# Side-chain replacements in a nanobody against an Acinetobacter DUF3144 protein

Target, a DUF3144 domain-containing protein from Acinetobacter (possibly one domain of it): MNTSNSHSKTDQFDQTILNRLLAEDFGQPQLSDLAFYKLRAAAQIGNAISAMRNATNQHDFTQALNQADAFITAALDYEFIDLSEKAVWLEEMAAVVRIQTIGESA

Starting nanobody (VHH): QVQLVESGGGLVQPGGRLRLSCAASGFTFPILLMQWYRQSPGTERELVAAIAANSGETDYGDSVKGRFTISRDNAKTTVYLEMNSLKPEDTATYYCSAEAGNKYYWGRGTQVTVSS

Co-folded model of the target and the binder:
Amino acid sequence: MNTSNSHSKTDQFDQTILNRLLAEDFGQPQLSDLAFYKLRAAAQIGNAISAMRNATNQHDFTQALNQADAFITAALDYEFIDLSEKAVWLEEMAAVVRIQTIGESA
Amino acid sequence: QVQLVESGGGLVQPGGRLRLSCAASGFTFPILLMQWYRQSPGTERELVAAIAANSGETDYGDSVKGRFTISRDNAKTTVYLEMNSLKPEDTATYYCSAEAGNKYYWGRGTQVTVSS
Repeated sequence: MNTSNSHSKTDQFDQTILNRLLAEDFGQPQLSDLAFYKLRAAAQIGNAISAMRNATNQHDFTQALNQADAFITAALDYEFIDLSEKAVWLEEMAAVVRIQTIGESA
Repeated sequence: QVQLVESGGGLVQPGGRLRLSCAASGFTFPILLMQWYRQSPGTERELVAAIAANSGETDYGDSVKGRFTISRDNAKTTVYLEMNSLKPEDTATYYCSAEAGNKYYWGRGTQVTVSS
């Protein structure tokens, strides 16, 4: 539980990530089943990494990478993933970075 | 145009089984999750089952675990809900839902009635 001493447009981005991770914006019925939140967290992370893989320009690639990192960070903070799972996701992200070709052909 | 079309609802006896289908079309963004919700008059809409579009991983509401199964075809365009050991409490309108592009989409619903 960390307190930021600065609140800006980054706070709005972080809140959007949390709302999507927690499904709070959609009138979602109250679920106490941790498994559902873990399912959504993995799906959000996976989709963000897929967007990295499918990006055709540097802006979209960077935006998707930032989203993947933010989802992973939030999912760990909420204990929807553990450190072992985080390491697996980070390696998948690194693999995408290694093979992407955006900006190599000038 | 995005469409979610449910089918397979009907009247069934307690202990019976029923299979719902939801055909999805017209999506321009990757689908994150496909889900089944249900609602009886005077109650809140309840999540029944969810399946992740990419991984195929599933989750279920506590009241249906072990009795209901969500699945999808290989083309990822149709999702199913196999309902076994049906109880009167399962009587509801069942809605197919999809999350894509930071939006939720809803079908029109199909009625399931379990009558003793």

The target site combines helical residues, including R20, A35, F36, L39, R40, A43, Q44 and N47, with loop residues between A23 and Q30. The binder meets it with all three CDRs and part of its framework. Numbering runs sequentially along each chain and follows no antibody scheme.

All structures and binding effects here are computed predictions, not measurements. Each variant is built on, and compared with, the best design so far, called the parent sequence.

## L33V

Binder L33, in CDR1, lies against target L39 and R40. With valine here, the variant scores far below the parent sequence and has no reliable pose. Valine is shorter and branches closer to the backbone, so it probably cannot fill the same space.

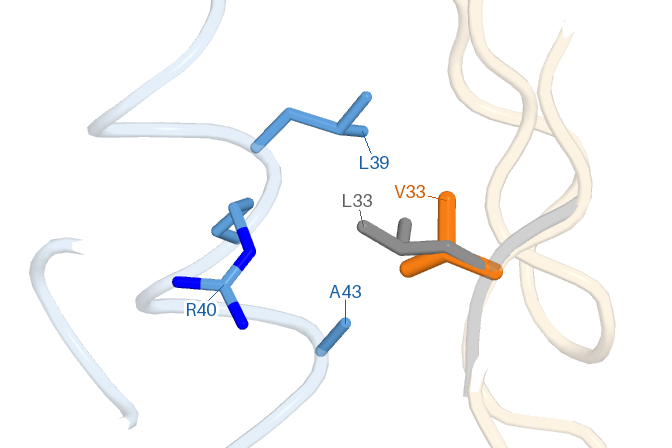
L33V overlaid on the parent pose near target L39, R40 and A43, with the old side chain gray, the new one orange and target residues blue. Each close-up shows one of several predicted models, with close polar atoms joined by dashes; the text follows the consensus of the predictions, so the two can differ.

## E57P, T58L and E99S

In CDR2, binder E57 rests on target L39 and T58 grazes it, while E99 in CDR3 forms a salt bridge with target R40. The variant comes out behind in the prediction. No dependable pose emerges. Losing the charge pair could hurt, as could proline's restriction of the backbone, but the causes are not separated.

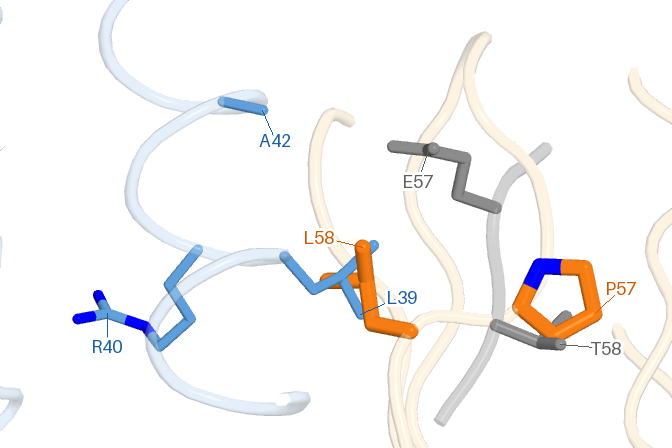
E57P and T58L overlaid on the parent pose, with target L39, R40 and A42.

## D59I

Binder D59, in CDR2, touches target A35 and F36 and hydrogen-bonds to the F36 backbone, close to the like charge of target D33. Isoleucine is predicted to improve binding, and the variant becomes the parent sequence.

I59 covers target A35, F36 and L39. A better hydrophobic fit and relief from charge repulsion probably outweigh losing the hydrogen bond and binder Y37's contact with target P29.

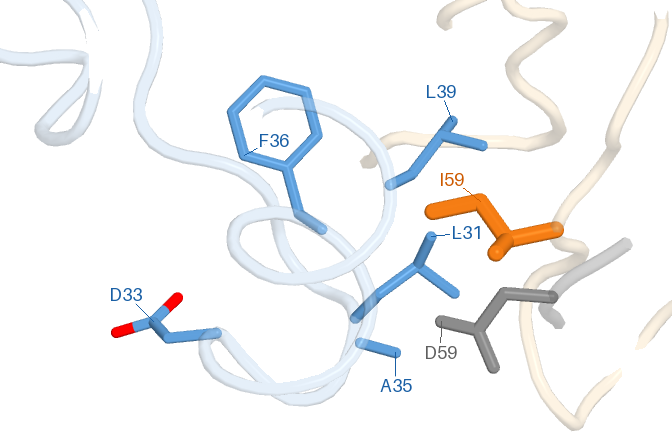
D59I beside target D33, A35, F36 and L39.

## N102D and Y104F

In CDR3, binder N102 leans on target R20 and hydrogen-bonds to it, and Y104 touches target A23. The pair comes out ahead in the prediction and is carried forward.

D102 stays against target R20 and now forms a salt bridge, while F104 meets target Q28. Adding a complementary charge without adding bulk is a plausible source of the gain, though neither replacement is tested alone.

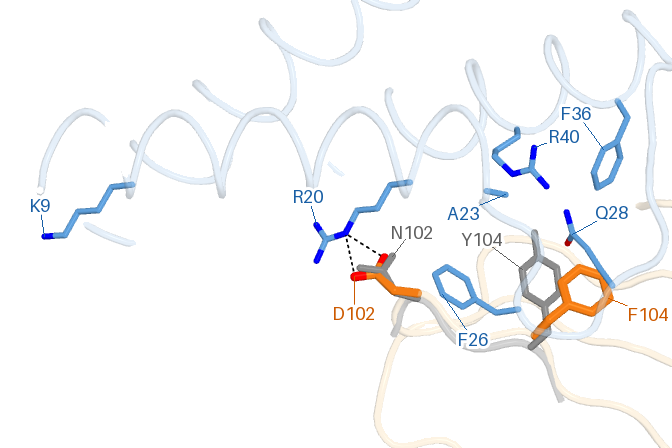
N102D and Y104F among target residues including R20, A23, F26 and Q28.

## I59K and F104Y

Binder I59 covers target A35, F36 and L39, and F104 touches target Q28. The replacements are predicted to impair binding severely, and the pose becomes uncertain. Lysine might seem a partner for nearby target D33, but it brings a charge to a hydrophobic patch. That is the likelier problem, although the restored tyrosine could contribute.

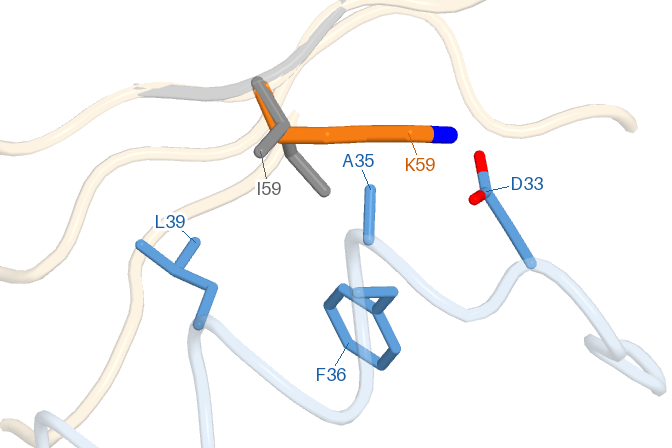
I59K overlaid on the parent pose, with target D33, A35, F36 and L39.

## L32V and I51V

Binder L32, in CDR1, sits against target A43 and Q44, while I51 in CDR2 only brushes target L39. This variant scores below the parent sequence.

V32 keeps both contacts and adds target N47, and V51 remains marginal. Binder Y37 gains target F26 and binder F104 gains target R40, but binder N54 loses its hydrogen bond to target N47. The smaller side chains may let the interface settle less favorably despite the added contacts.

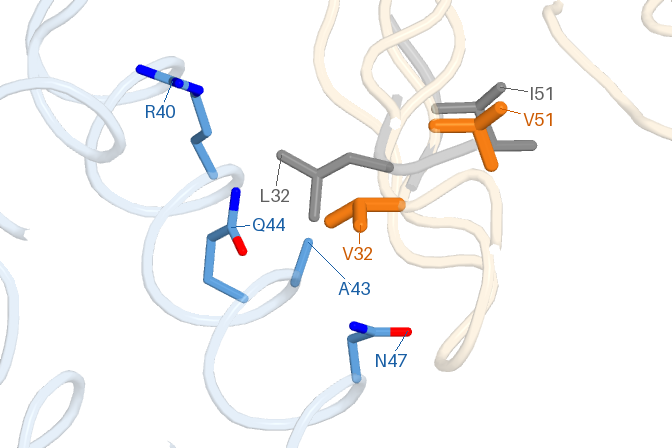
L32V and I51V with target R40, A43, Q44 and N47.

## L32Y, E57W and D102V

Binder L32 touches target A43 and Q44, E57 rests on target L39, and D102 pairs with target R20. Together the replacements come out far behind in the prediction, with no trustworthy pose. The large rings may crowd the helical surface, and valine cannot form the salt bridge. Any of these could contribute.

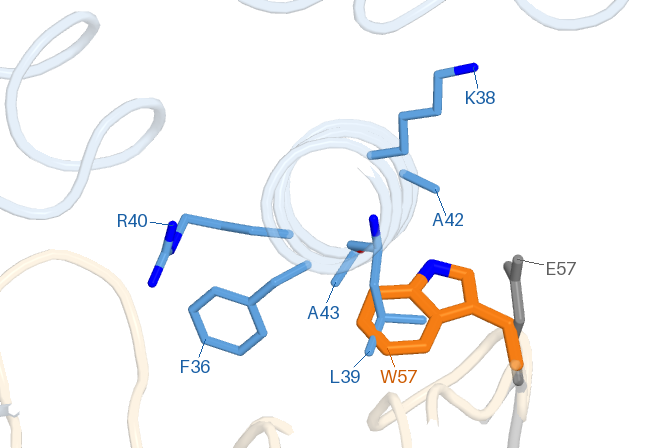
E57W overlaid on the parent pose, near target K38, L39, A42 and A43.

## T58S

Binder T58 makes only glancing contact with target L39. Serine scores about level with the parent sequence and is not adopted. S58 is just as peripheral, which suggests that the threonine methyl group does little for the interface.

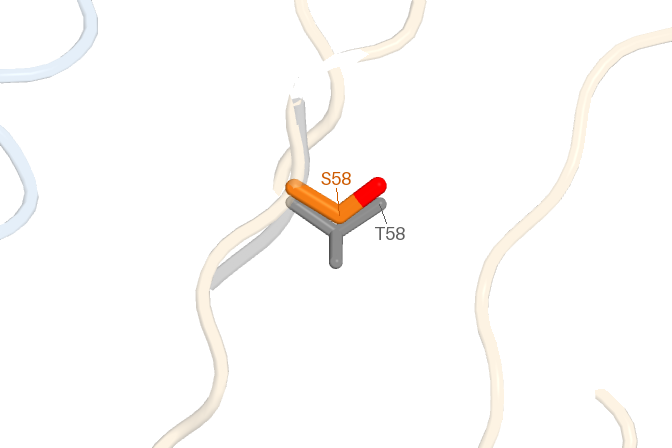
T58S, with no target residue close enough to be drawn.

## L32K

Binder L32 offers a nonpolar side chain to target A43 and Q44. Lysine is predicted to impair binding sharply, and the complex cannot be modelled with confidence. Its charge probably suits this spot poorly, with the alanine offering no polar partner and target R40 nearby.

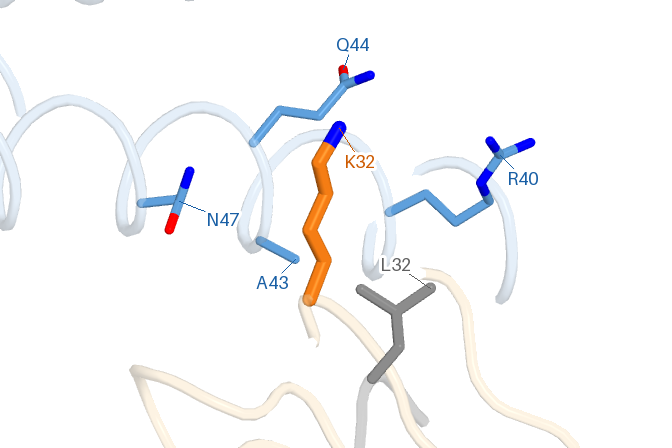
L32K with target R40, A43, Q44 and N47.

## E99S

Binder E99 forms a salt bridge with target R40. Serine alone comes out behind in the prediction.

S99 hydrogen-bonds to R40, but the pose shifts: binder F104 picks up target A23, and binder D102 loses its salt bridge to target R20. The glutamate's reach and charge thus seem to help position CDR3 for both arginines.

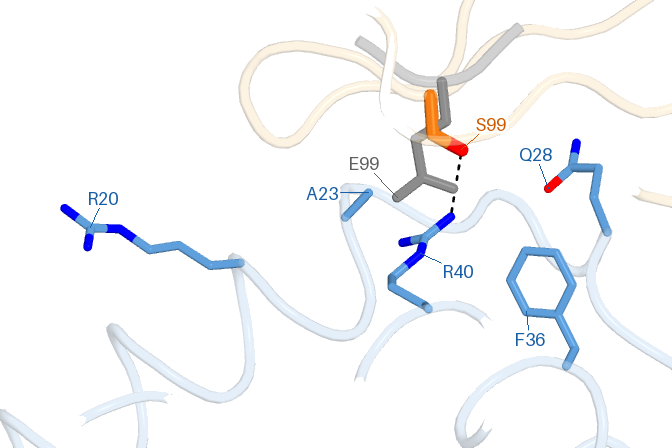
E99S with target R20, A23, Q28, F36 and R40.

## T58A and F104Y

Binder T58 skims target L39, and F104 lies against target Q28. Predicted binding is essentially unchanged, and the parent sequence stays.

A58 remains marginal, and Y104 touches target F26 as well as Q28. Tyrosine appears tolerated, which points toward N102D in the earlier N102D/Y104F gain and toward lysine in the I59K/F104Y loss.

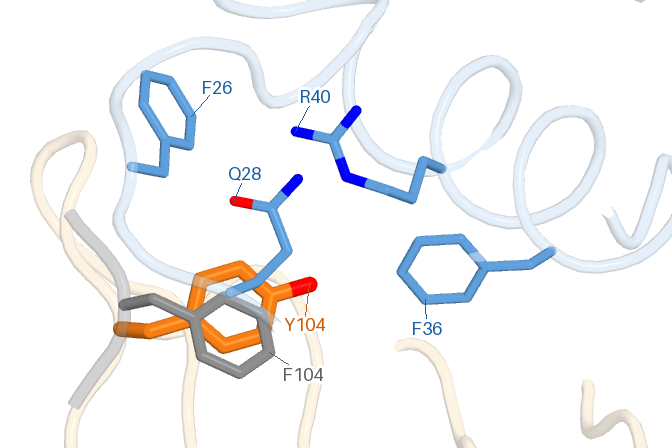
F104Y with target F26, Q28, F36 and R40.

## I31T, E57L and E99Q

Binder I31, in CDR1, just reaches target N47, E57 lies on target L39, and E99 pairs with target R40. The variant scores far below the parent sequence and yields no convincing pose. Glutamine keeps glutamate's length but drops its charge, so the result fits a need for acid at binder position 99. The other replacements may share responsibility.

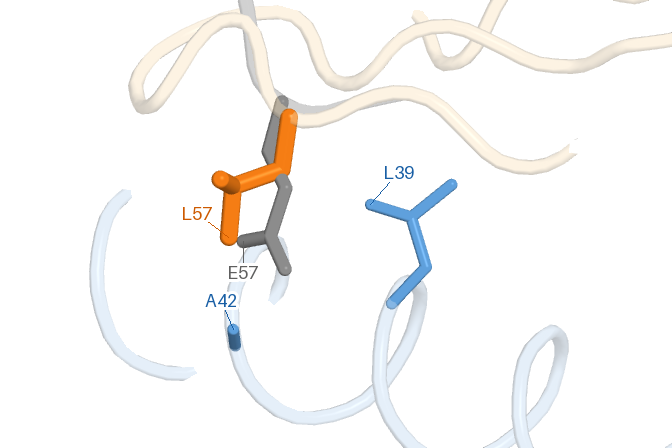
E57L overlaid on the parent pose beside target L39 and A42.

## N54L and E57S

In CDR2, binder N54 hydrogen-bonds to target N47, and E57 touches target L39. The variant draws roughly even in the prediction, and neither replacement is kept.

L54 only brushes target G46, N47 and S50, and S57 has little contact with target L39. Binder A52 loses target L39, while binder L32 gains target N47. Neither the hydrogen bond nor the glutamate seems essential, although opposing effects could cancel. The lost hydrogen bond alone may therefore not explain the L32V/I51V result.

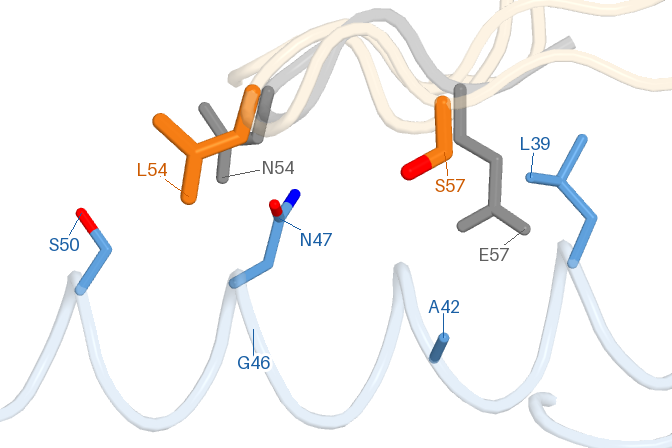
N54L and E57S with target L39, A42, G46, N47 and S50.

## E99R and D102T

Binder E99 and D102 form salt bridges with target R40 and R20, respectively. Replacing both is predicted to impair binding greatly, leaving no credible pose. Neither charge pair can form, and R99 would face another arginine. Lost attraction and added repulsion are the likely causes.

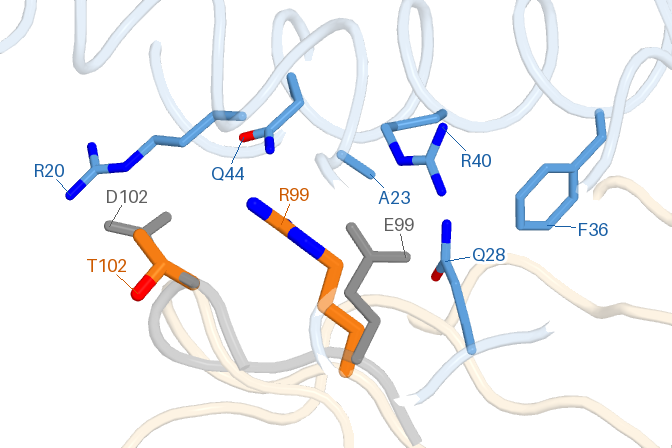
E99R and D102T overlaid on the parent pose, with target residues including R20 and R40.

## I31N and L32T

In CDR1, binder I31 grazes target N47, and L32 contacts target A43 and Q44. The pair comes out far behind in the prediction, with the binder's placement uncertain. Both side chains become more polar, and threonine is shorter than leucine. Reduced nonpolar packing at position 32 may be responsible, though I31N could also disturb the loop.

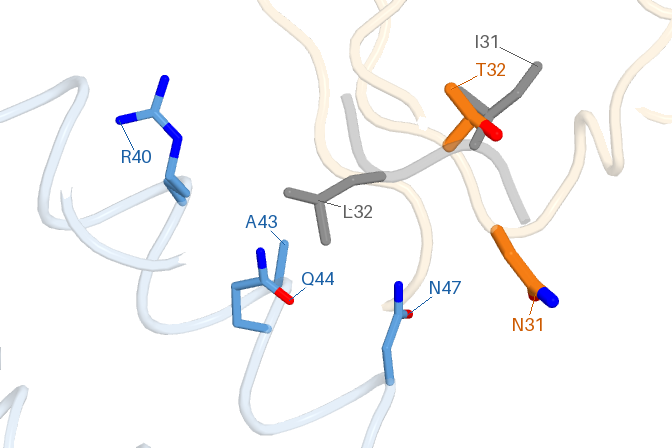
I31N and L32T overlaid on the parent pose, with target R40, A43, Q44 and N47.

## P30L, E57K and T58S

Binder P30, in CDR1, has no consistent target contact, while E57 rests on target L39 and T58 skims it. This combination scores above the parent sequence and takes its place.

L30 likewise makes no lasting contact, K57 lies on target L39, and S58 stays peripheral, so the contacts do not explain the gain. T58S alone is about neutral, which leaves altered CDR1 flexibility or the charge reversal at position 57 as possibilities.

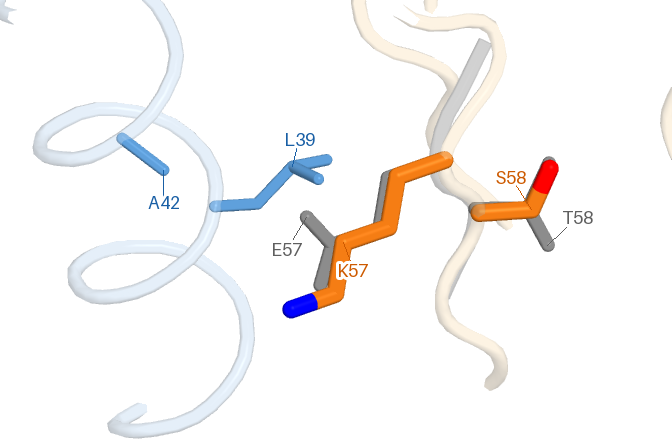
E57K and T58S beside target L39 and A42.

## D102E and F104W

Binder D102 forms a salt bridge with target R20, and in the current parent sequence F104 lies along target A23, E24 and D25. The two larger side chains are predicted to impair binding.

E102 still touches R20 but loses the salt bridge, and W104 contacts target F26 and F36 instead. The longer acid may be poorly aligned, or the larger ring may displace CDR3. Keeping the charge does not guarantee the charge pair.

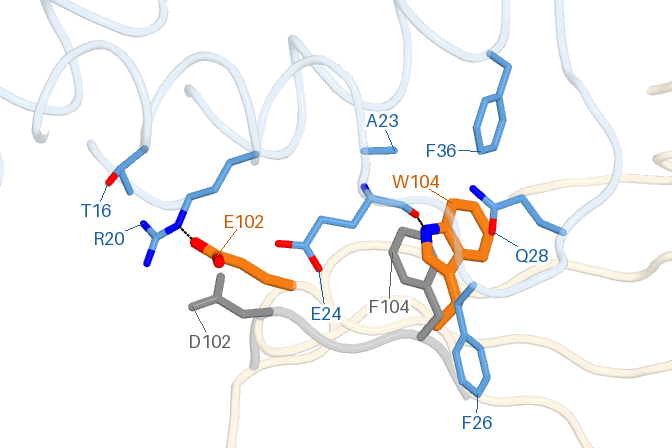
D102E and F104W with target residues including R20, A23, E24, F26 and F36.

## M34L, A53G and I59D

Binder M34 in CDR1 and A53 in CDR2 make no persistent target contact, whereas I59 covers target A35, F36 and L39. The variant scores far below the parent sequence and lacks a reliable pose. Aspartate returns a negative charge near target D33 and gives up hydrophobic packing, a likely cost. The other replacements could affect the binder's own shape.

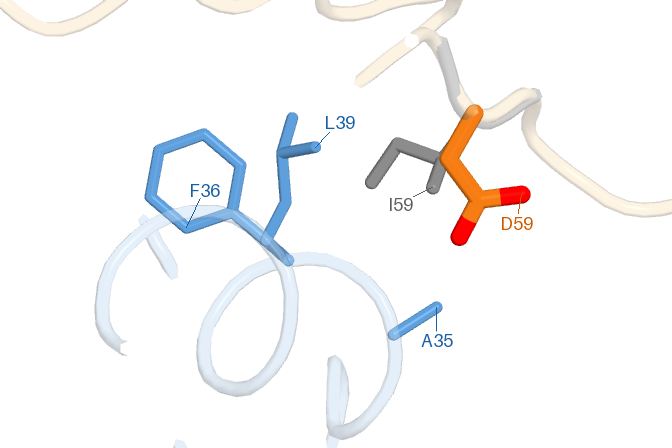
I59D overlaid on the parent pose, with target A35, F36 and L39.

## A53G and I59D

Binder A53 has no regular target partner, and I59 touches target A35, F36 and L39. With M34 retained, the variant comes out far behind in the prediction.

Again the pose is unresolved, so M34L is not needed for the loss. Removing isoleucine is a likely cause, but the starting design has a defined pose with D59, so glycine's flexibility or the changed background may add to the effect.

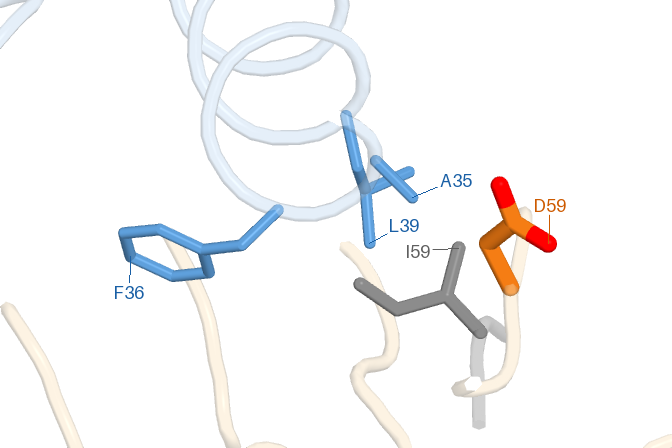
I59D with target A35, F36 and L39.

## The resulting design and what the target favors

The best design overall: QVQLVESGGGLVQPGGRLRLSCAASGFTFLILLMQWYRQSPGTERELVAAIAANSGKSIYGDSVKGRFTISRDNAKTTVYLEMNSLKPEDTATYYCSAEAGDKFYWGRGTQVTVSS

It carries P30L, E57K, T58S, D59I, N102D and Y104F, scores far above the starting design, and has a confidently predicted interface.

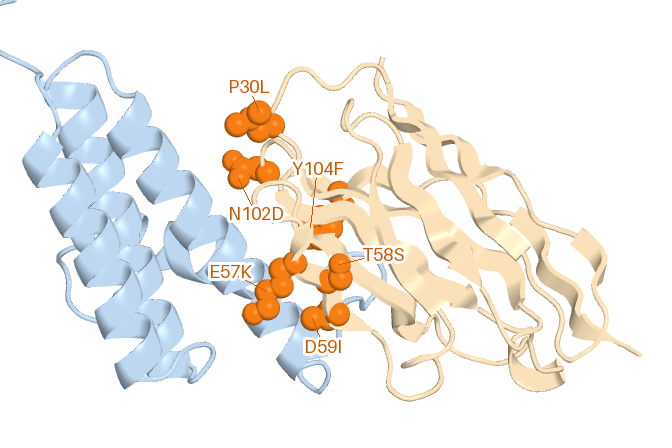
The whole final complex, with the target pale blue, the binder pale orange and side chains that differ from the start as orange spheres.

The predictions favor hydrophobic cover for target A35, F36 and L39. Binder I59 and L33 supply it, supported by binder Q35, L47, A50 and A52. Leucine is also the preferred residue tried at binder position 32, against target A43 and Q44.

They also favor an acid for each target arginine: binder E99 for R40, and the shorter D102 for R20. Beside the target loop, binder position 104 appears to accept phenylalanine or tyrosine. Binder framework residues Y37, E44, R45 and W106 contact that loop too, but their importance is untested. Binder position 58 tolerates small side chains, and positions 54 and 57 allow some variation.

The predictions argue against shortening binder L33, placing a charge at binder positions 32 or 59, and removing either CDR3 acid. Enlarging binder positions 102 and 104 together is also disfavored, even when charge and aromatic character are preserved.